# Recognizing a Strand and a Helix on a HicB-like Antitoxin

A site built from β-strand and α-helix poses a mixed chemical problem. Its polar groups need new partners when a binder displaces their water, while its nonpolar groups need a matching shape. The target here was a bacterial protein containing a HicB-like antitoxin domain, and the binder was a nanobody.

Target sequence: MNHTFSVLITKEKNWYVARCPELDVTSQGKTIEKAKENLKEAVELYIESFGLEDLPRPKSEPIWTTMEIKV

Starting nanobody: QVQLQESGGGLVQPGGSLRLSCAASGSIFSIIFMGWYRQAPGKQREQVATIIGKGRATYADSVKGRFTISRDNAKNTVYLQMNSLKPEDTAVYYCNAAVVRLGEGAEESWGQGTQVTVSS

Here is the predicted structure of the unmutated complex.
């Protein structure tokens, strides 16, 4: 059974930083793909250690978007 | 590699207190969790207390209300305050941590262990 987690990626200088907000787990890599791979490994270790019982279960996947504001 | 150094174990009378410390060192980008397990002779290693993420703590039922785990994020150090110690708490206490290393994925590490003995 698959469980969906959010990934927020930001670039800091020479690194991409990947964060899973649901678990408050963070990783990084030199590429977006590597940062996600490292995050996946960290999330898997979290789940192996604590399971998913304490996590909220959203009814649907979150939607993340942007908007422009004239300033 | 991530290395864990425990300290603070020793001999104490029933009802006494001890404070364990565990410092994590190495190329650490972030800490997934840190905590303590214990193992008495002839028994399986069991979870005692763990701090997860930004500081959510979990405890084994046998130590709730007596033990308190805390963390100093600036020093990558976790503490276990053990109060009202009982002979049943006698064990080797192991620090355990899962960390994301700088530029790499996650790694789980264990300390060498520190002996806690509660005399009856």
């Amino acid at each position: 059974m698959n469980h969906t987690f959010s990934v927020l990626i930001t670039k800091e200088k020479n690194w991409y930083v990947a964060r899973c907000p649901e678990l408050d787990v963070t990783s990084q890599g030199k590429t977006i793909e590597k940062a996600k791979e490292n995050l996946k490994e960290a999330v898997e270790l979290y789940i192996e250690s604590f399971g998913l019982e304490d996590l909220p279960r959203p009814k649907s996947e979150p939607i993340w978007t942007t908007m422009e504001i004239k300033v | 590699q991530v290395q864990l150094q425990e300290s603070g174990g020793g001999l104490v009378q029933p009802g006494g207190s001890l404070r364990l410390s565990c410092a994590a060192s190495g190329s650490i980008f972030s800490i997934i969790f840190m905590g303590w397990y214990r193992q008495a002779p002839g028994k399986q290693r069991e979870q005692v207390a763990t701090i997860i993420g930004k500081g959510r703590a979990t405890y084994a039922d046998s130590v709730k209300g007596r033990f308190t785990i805390s963390r100093d994020n600036a020093k990558n150090t976790v503490y276990l305050q053990m109060n009202s110690l009982k002979p049943e708490d006698t064990a080797v206490y192991y620090c355990n941590a899962a960390v994301v290393r700088l530029g790499e994925g996650a790694e789980e590490s264990w300390g060498q262990g520190t002996q806690v003995t509660v005399s009856s």

Every structure and effect on binding below was computed, so each is a plausible estimate and none is a measurement. In each round, a script applied several swaps to the running best. Swapped residues belong to the nanobody and their contact partners to the target, with numbering sequential along each chain rather than by an antibody scheme.

## CDR2 and its surroundings

Round 1 made I52L, G53S and N-for-K swap K54N in CDR2 of the starting design, which had no reliable pose from which to read contacts. The variant ranked better and became the running best. L52 lay against target Y46 and F50, S53 hydrogen-bonded to the backbone of L23, and N54 grazed L23 and D24. Pairing nonpolar cover with a directional bond may have settled the loop, though no swap could be credited alone.

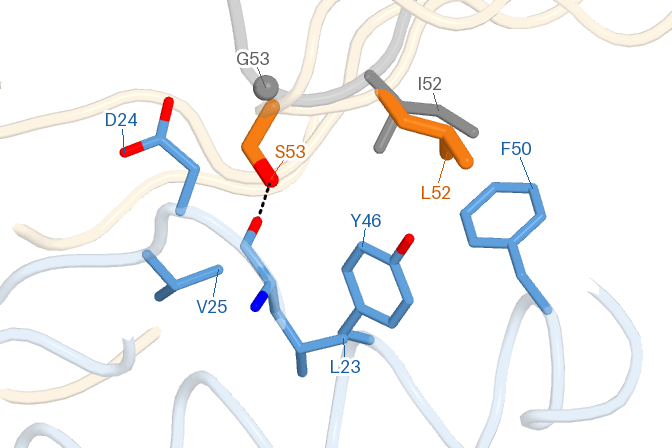
I52L and G53S are shown near target L23, Y46 and F50, with old side chains gray, new ones orange and target residues blue. Here and below, any dashes link polar atoms that lie close in one sampled model; some don't hold up in repeat predictions, and the text doesn't count them.

Round 2 tried S30D, L52I and S53A. S30 had hydrogen-bonded to both backbone and side chain of target T26, while L52 and S53 held the contacts just described. The design ranked worse and could not be placed with confidence. Alanine lacks serine's hydroxyl, and isoleucine branches closer to the backbone than leucine, so both CDR2 contacts may have suffered.

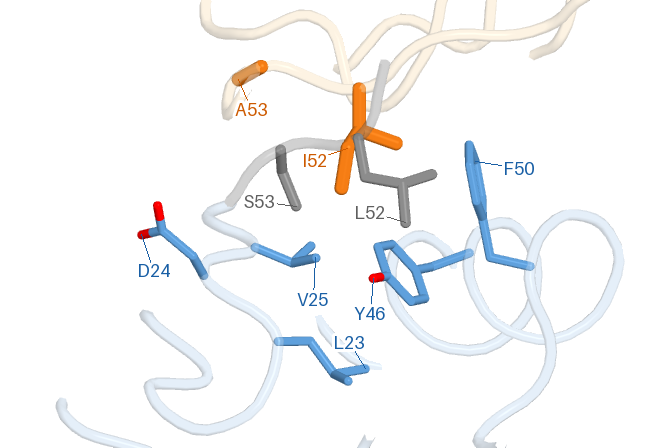
L52I and S53A appear beside target L23, Y46 and F50.

## CDR3 and the polar rim

Round 3 combined R56S, G103R and E108L. R56 had formed a salt bridge with target D54, the G103 backbone had bonded to Q28, and E108 had brushed L45. This variant ranked lower, with no dependable pose. Losing the charge pair or glycine's flexibility could have been responsible.

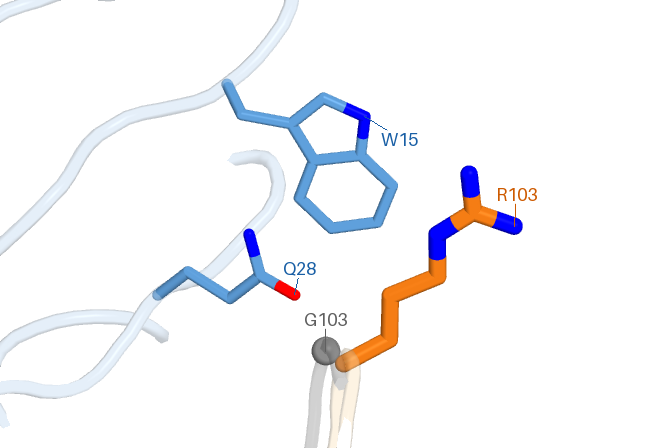
G103R is shown with target W15 and Q28.

In round 4, S30N, N54I and E104S changed the partner of target T26, a light contact with L23 and D24, and a residue whose backbone bonded to N38. The result ranked worse and its pose was uncertain. Asparagine may have been too long to reproduce serine's bonds.

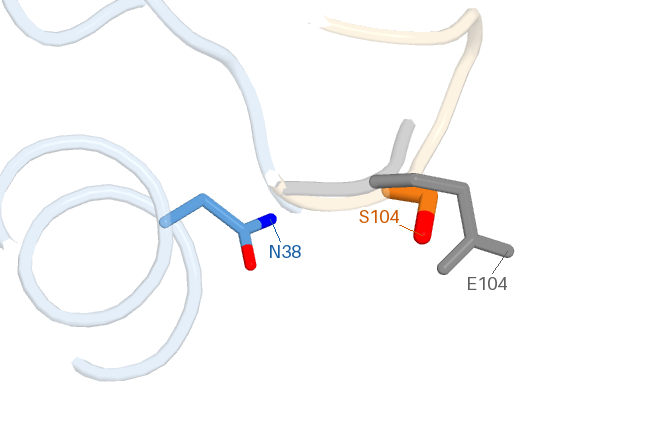
E104S is drawn next to target N38.

Round 5 introduced L102F, G103N and G105E. L102 had skimmed target Q28, and the two glycines had bonded through their backbones to Q28 and N38, respectively. The design ranked far worse, without a credible placement. Glycine permits turns that strain other residues, and the loop probably relied on that freedom.

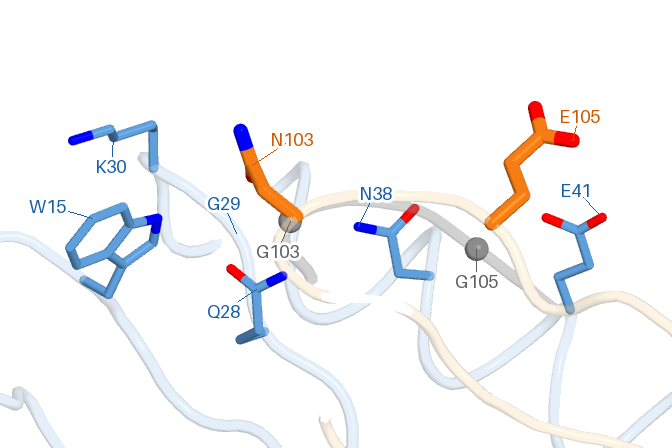
G103N and G105E appear near target Q28, N38 and E41.

## The helix face and its borders

Round 6 made I32M, N54D and R56S. I32 had nestled among target V25, A42 and Y46, N54 had grazed L23 and D24, and R56 had paired with the target's D54. The variant ranked lower and lacked a settled pose. A more negative CDR2 plausibly suited these acidic neighbors poorly.

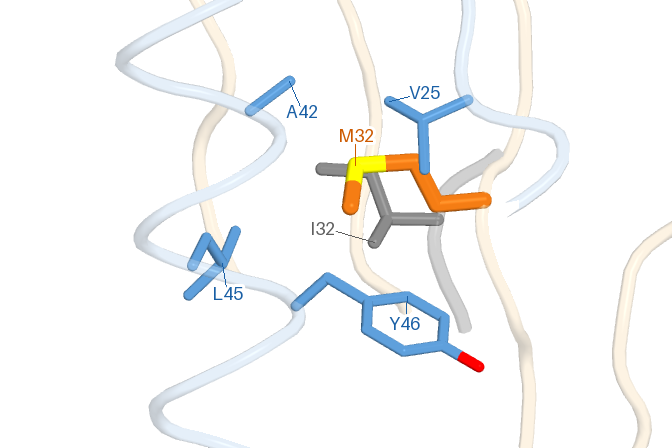
I32M is shown among target V25, A42, L45 and Y46.

R56Y, E104H and E107F followed in round 7, at the salt bridge to target D54, a backbone bond to N38 and a faint contact with L45. They ranked far lower, leaving no trustworthy structure. Tyrosine could not supply arginine's charge, and three new rings may have been hard to accommodate.

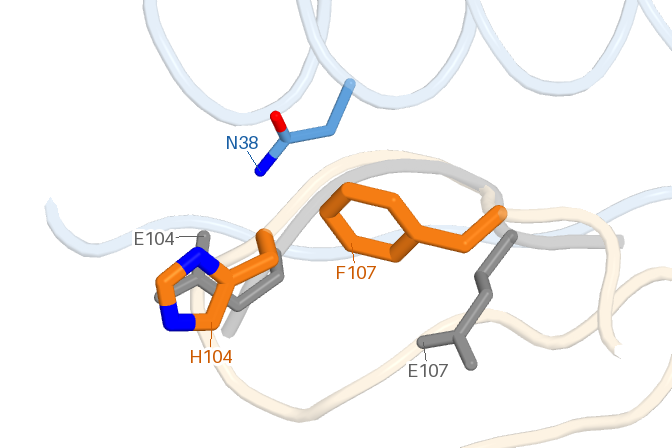
E104H and E107F are drawn with target N38.

Round 8 tested F33I, G105E and A106S. F33 had rested on target S49 and F50, and the G105 backbone had bonded to N38. A106 had bonded through its backbone to E41 while touching E41, A42 and L45. The design ranked far worse, and its placement was unresolved. Likely costs included the lost ring, a stiffer loop and a hydroxyl beside nonpolar surface.

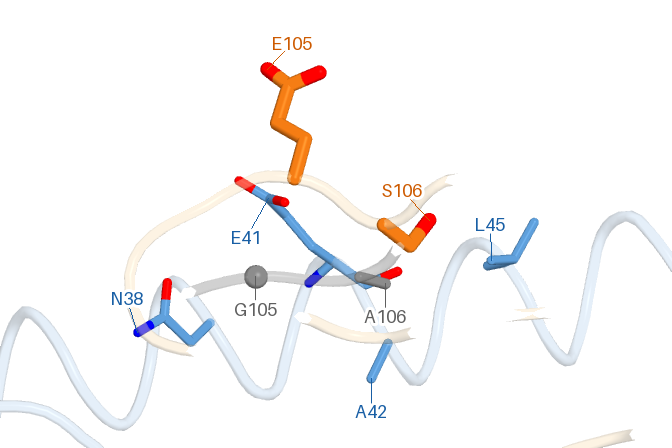
A106S and G105E, laid onto the earlier design's pose, appear with target N38, E41, A42 and L45.

Round 9 brought F29I, F33M and A98P. F29 had covered target V17, T26, S27 and Q28, F33 had met S49 and F50, and A98 had leaned on L45. The variant ranked far lower, with no firm pose. Removing two flat rings probably weakened the packing, and proline may have distorted the base of CDR3.

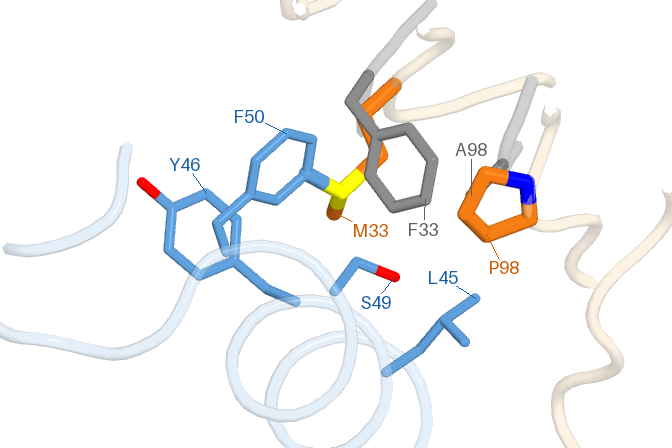
F33M and A98P are shown near target L45, S49 and F50.

## The strands and the adjoining surface

In round 10, S30G, L102R and E107A replaced the serine bonded to target T26 and two residues in slight contact with Q28 and L45. The design ranked worse and gave no reliable contacts. The missing hydroxyl was a reasonable suspect, since the other two side chains had touched so little.

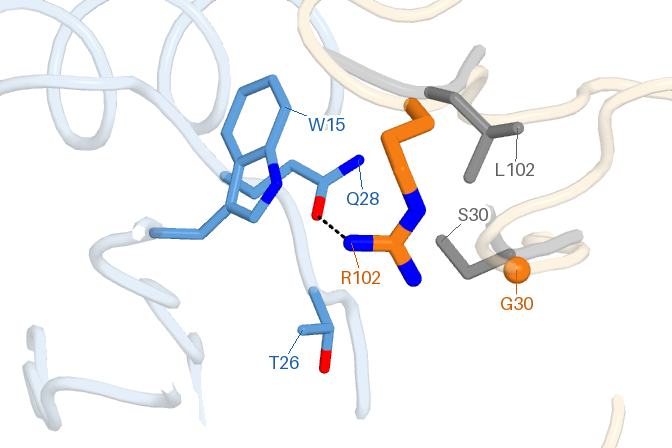
L102R and S30G appear with target W15, T26 and Q28.

Round 11 applied F29W, S30N and E104S to the ring covering the target strands, the partner of T26 and a backbone partner of N38. It ranked lower, and the pose was again doubtful. Enlarging two adjacent CDR1 residues may have crowded the strand.

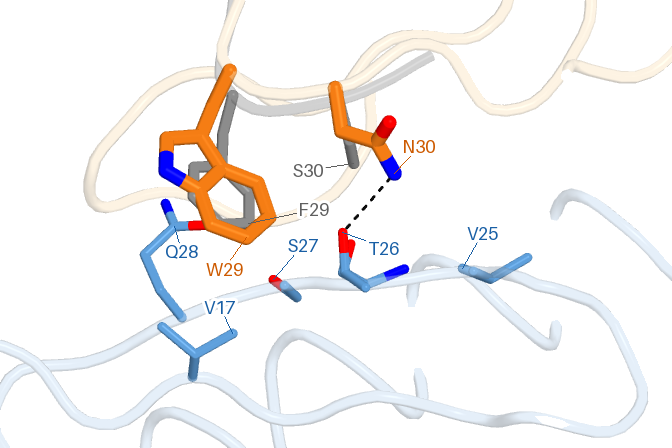
F29W and S30N are drawn beside target V17, T26, S27 and Q28.

Round 12 made T58V, L102R and E108Q. T58 had no steady contact, while L102 and E108 had only brushed target Q28 and L45. The variant ranked far better, and all three swaps entered the running best. V58 now grazed F50, R102 and Q108 kept the same faint contacts, and the nanobody's N54 gained a hydrogen bond to Y46. These modest changes did not fully explain so large a gain, although a more positive binder may have suited the acidic site.

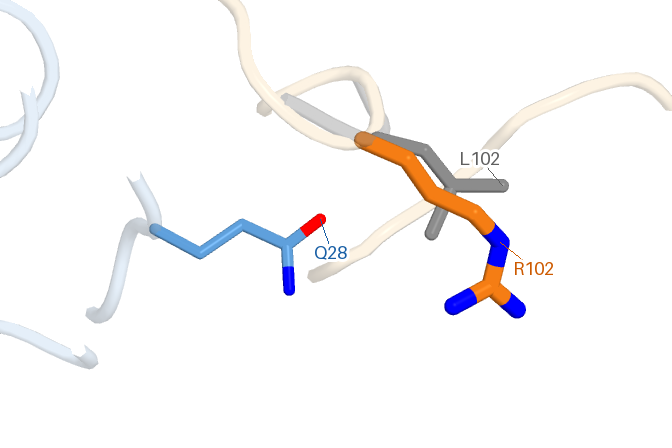
L102R is shown beside target Q28.

## Where strand meets helix

Round 13 tried F33Y, V100T and A106P. F33 by then lay against target L45, S49 and F50, V100 touched S27, and A106 sat on the helix with its backbone bond to E41. The design ranked about the same and was not kept. Y33 bonded to S49 but left L45, T100 bonded to the T26 backbone, and the nanobody's Q108 settled against L45. P106 kept the helix packing but, having no amide hydrogen, lost the E41 bond. Gains and losses may have cancelled.

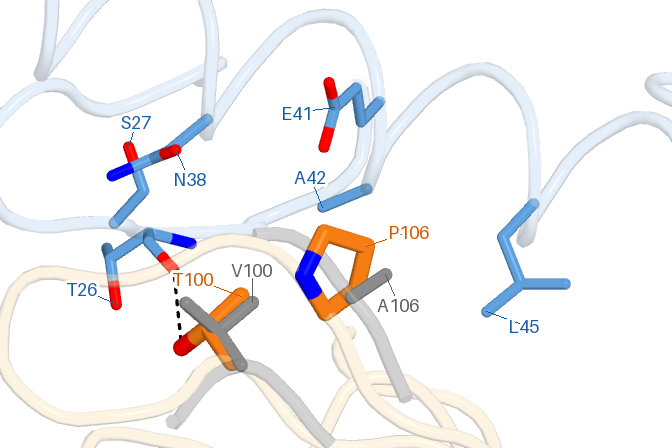
A106P and V100T appear with target T26, S27, E41, A42 and L45.

Round 14 put F29L, I32Y and F33W into CDR1, whose old residues had covered the target strands, the V25, A42 and Y46 cluster, and the helix around F50. The result ranked far worse, with no convincing pose. Positions 32 and 33 perhaps lacked room for more bulk, while leucine offered less cover at 29.

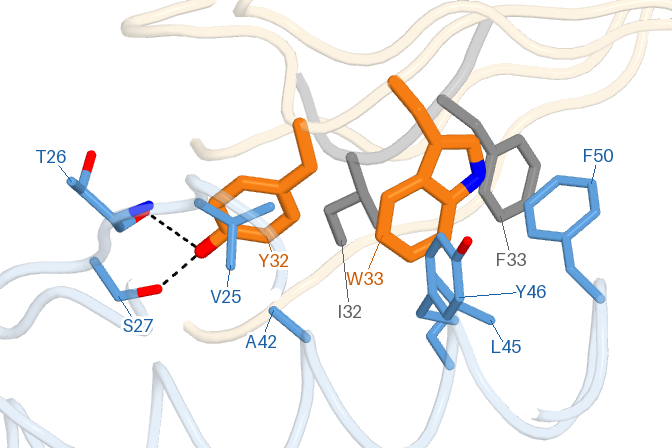
F33W and I32Y are shown near target V25, A42, Y46 and F50.

Round 15 combined S30E, G103R and E104R. S30 had bonded to target T26, the G103 backbone to Q28 and N38, and the E104 backbone to N38. The variant ranked far lower and could not be reliably positioned. Any benefit of positive charge was apparently outweighed by placing long side chains at these close polar contacts.

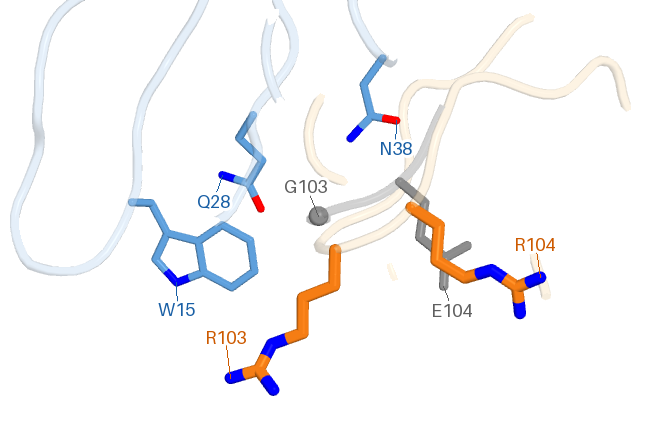
G103R and E104R are drawn with target W15, Q28 and N38.

Round 16 made I32L, F33Y and R102N. I32 had touched target V25, A42 and Y46, F33 had covered L45, S49 and F50, and R102 had skimmed Q28. The design ranked far worse, although it kept a pose. L32 and the nanobody's Q108 reached L45, and Y33 bonded to S49, but the nanobody's N54 lost its bond to Y46 and A106 its packing against E41. Since F33Y had been tolerated in round 13, the altered branching at 32 or lost charge at 102 seemed likelier causes.

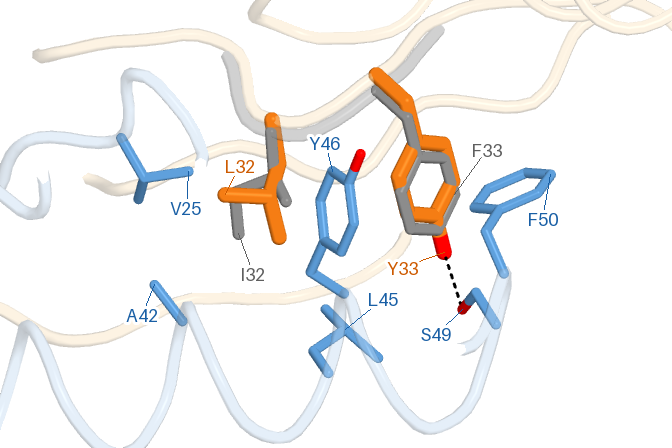
I32L and F33Y appear among target V25, L45, Y46, S49 and F50.

## The flanks of the helix

Round 17 introduced R56K, A106V and Q108V at the salt bridge to target D54, the contact with E41, A42 and L45, and a slight touch on L45. It ranked about level, so the running best stood. K56 bonded to the D54 backbone in place of the salt bridge, and V106 kept the packing without the E41 bond. The nanobody's A98 left L45, and G103 and G105 lost their bonds to N38. The contacts did not explain why this cost so little.

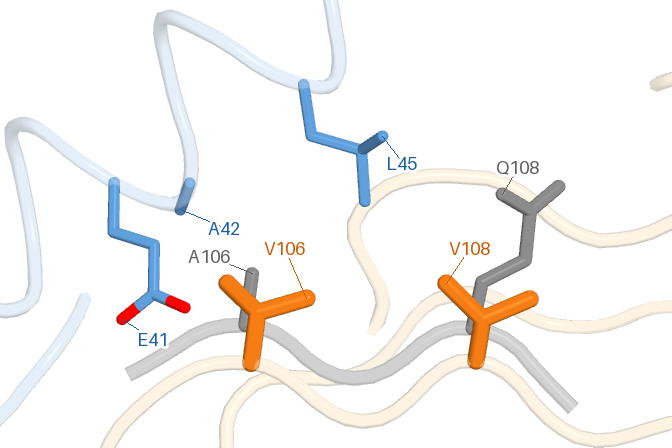
A106V and Q108V are shown with target E41, A42 and L45.

Round 18 joined A57L to V100T and A106P. A57 had no steady partner, V100 had touched target S27, and A106 had bonded to E41 while resting on the helix. The variant ranked higher and became the running best. T100 bonded to the T26 backbone, P106 retained the packing without the E41 bond, and L57 made no lasting contact. Elsewhere in the nanobody, N54 closed against L23 and R56 bonded to the backbones of F50 and G51, while E104 lost its bond to N38. Leucine may have adjusted CDR2 indirectly, but this design differed from that of round 13 at both 33 and 57, so the cause remained open.

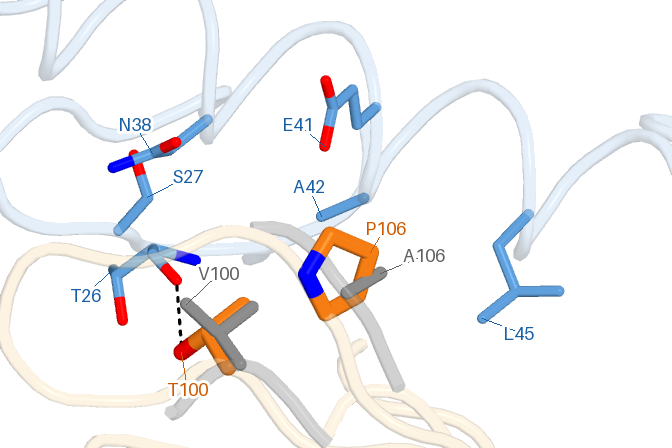
A106P and V100T are drawn beside target T26, S27, E41, A42 and L45.

## The whole interface

The round 18 design was the overall best and ranked far better than the start. It carried I52L, G53S, K54N, A57L, T58V, V100T, L102R, A106P and E108Q. In its confidently predicted complex, V58 lay against target F50 and R102 against target W15.

Final nanobody: QVQLQESGGGLVQPGGSLRLSCAASGSIFSIIFMGWYRQAPGKQREQVATILSNGRLVYADSVKGRFTISRDNAKNTVYLQMNSLKPEDTAVYYCNAAVTRRGEGPEQSWGQGTQVTVSS

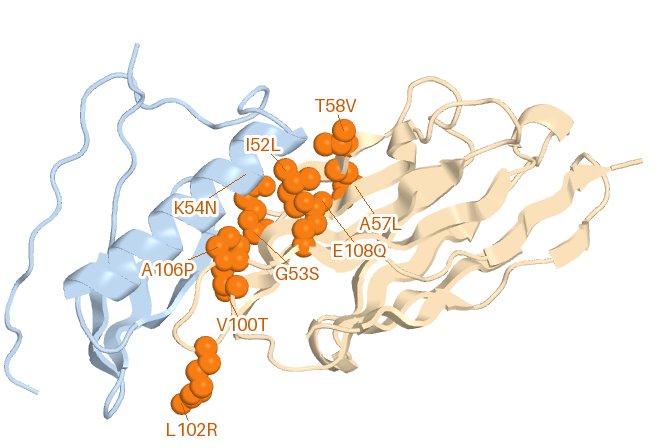
The final complex is shown with the target pale blue, the binder pale orange and side chains that differ from the start as orange spheres.

The predictions favored closely fitted nonpolar side chains: the nanobody's F29 over the strands, I32 between strand and helix, F33 and L52 around target F50, and compact residues at 98 and 106 against target L45. Around these, they favored small hydroxyl residues at 30 and 100 for target T26 and at 53 for the L23 backbone, asparagine at 54 for Y46, and a basic residue at 56 for target D54. Glycines at 103 and 105 presented their backbones to target N38.

Because swaps always came in groups, these preferences remained inferences. The predictions argued against resizing the nonpolar CDR1 residues, replacing S30, adding side chains to those CDR3 glycines, or removing the positive charge at 56.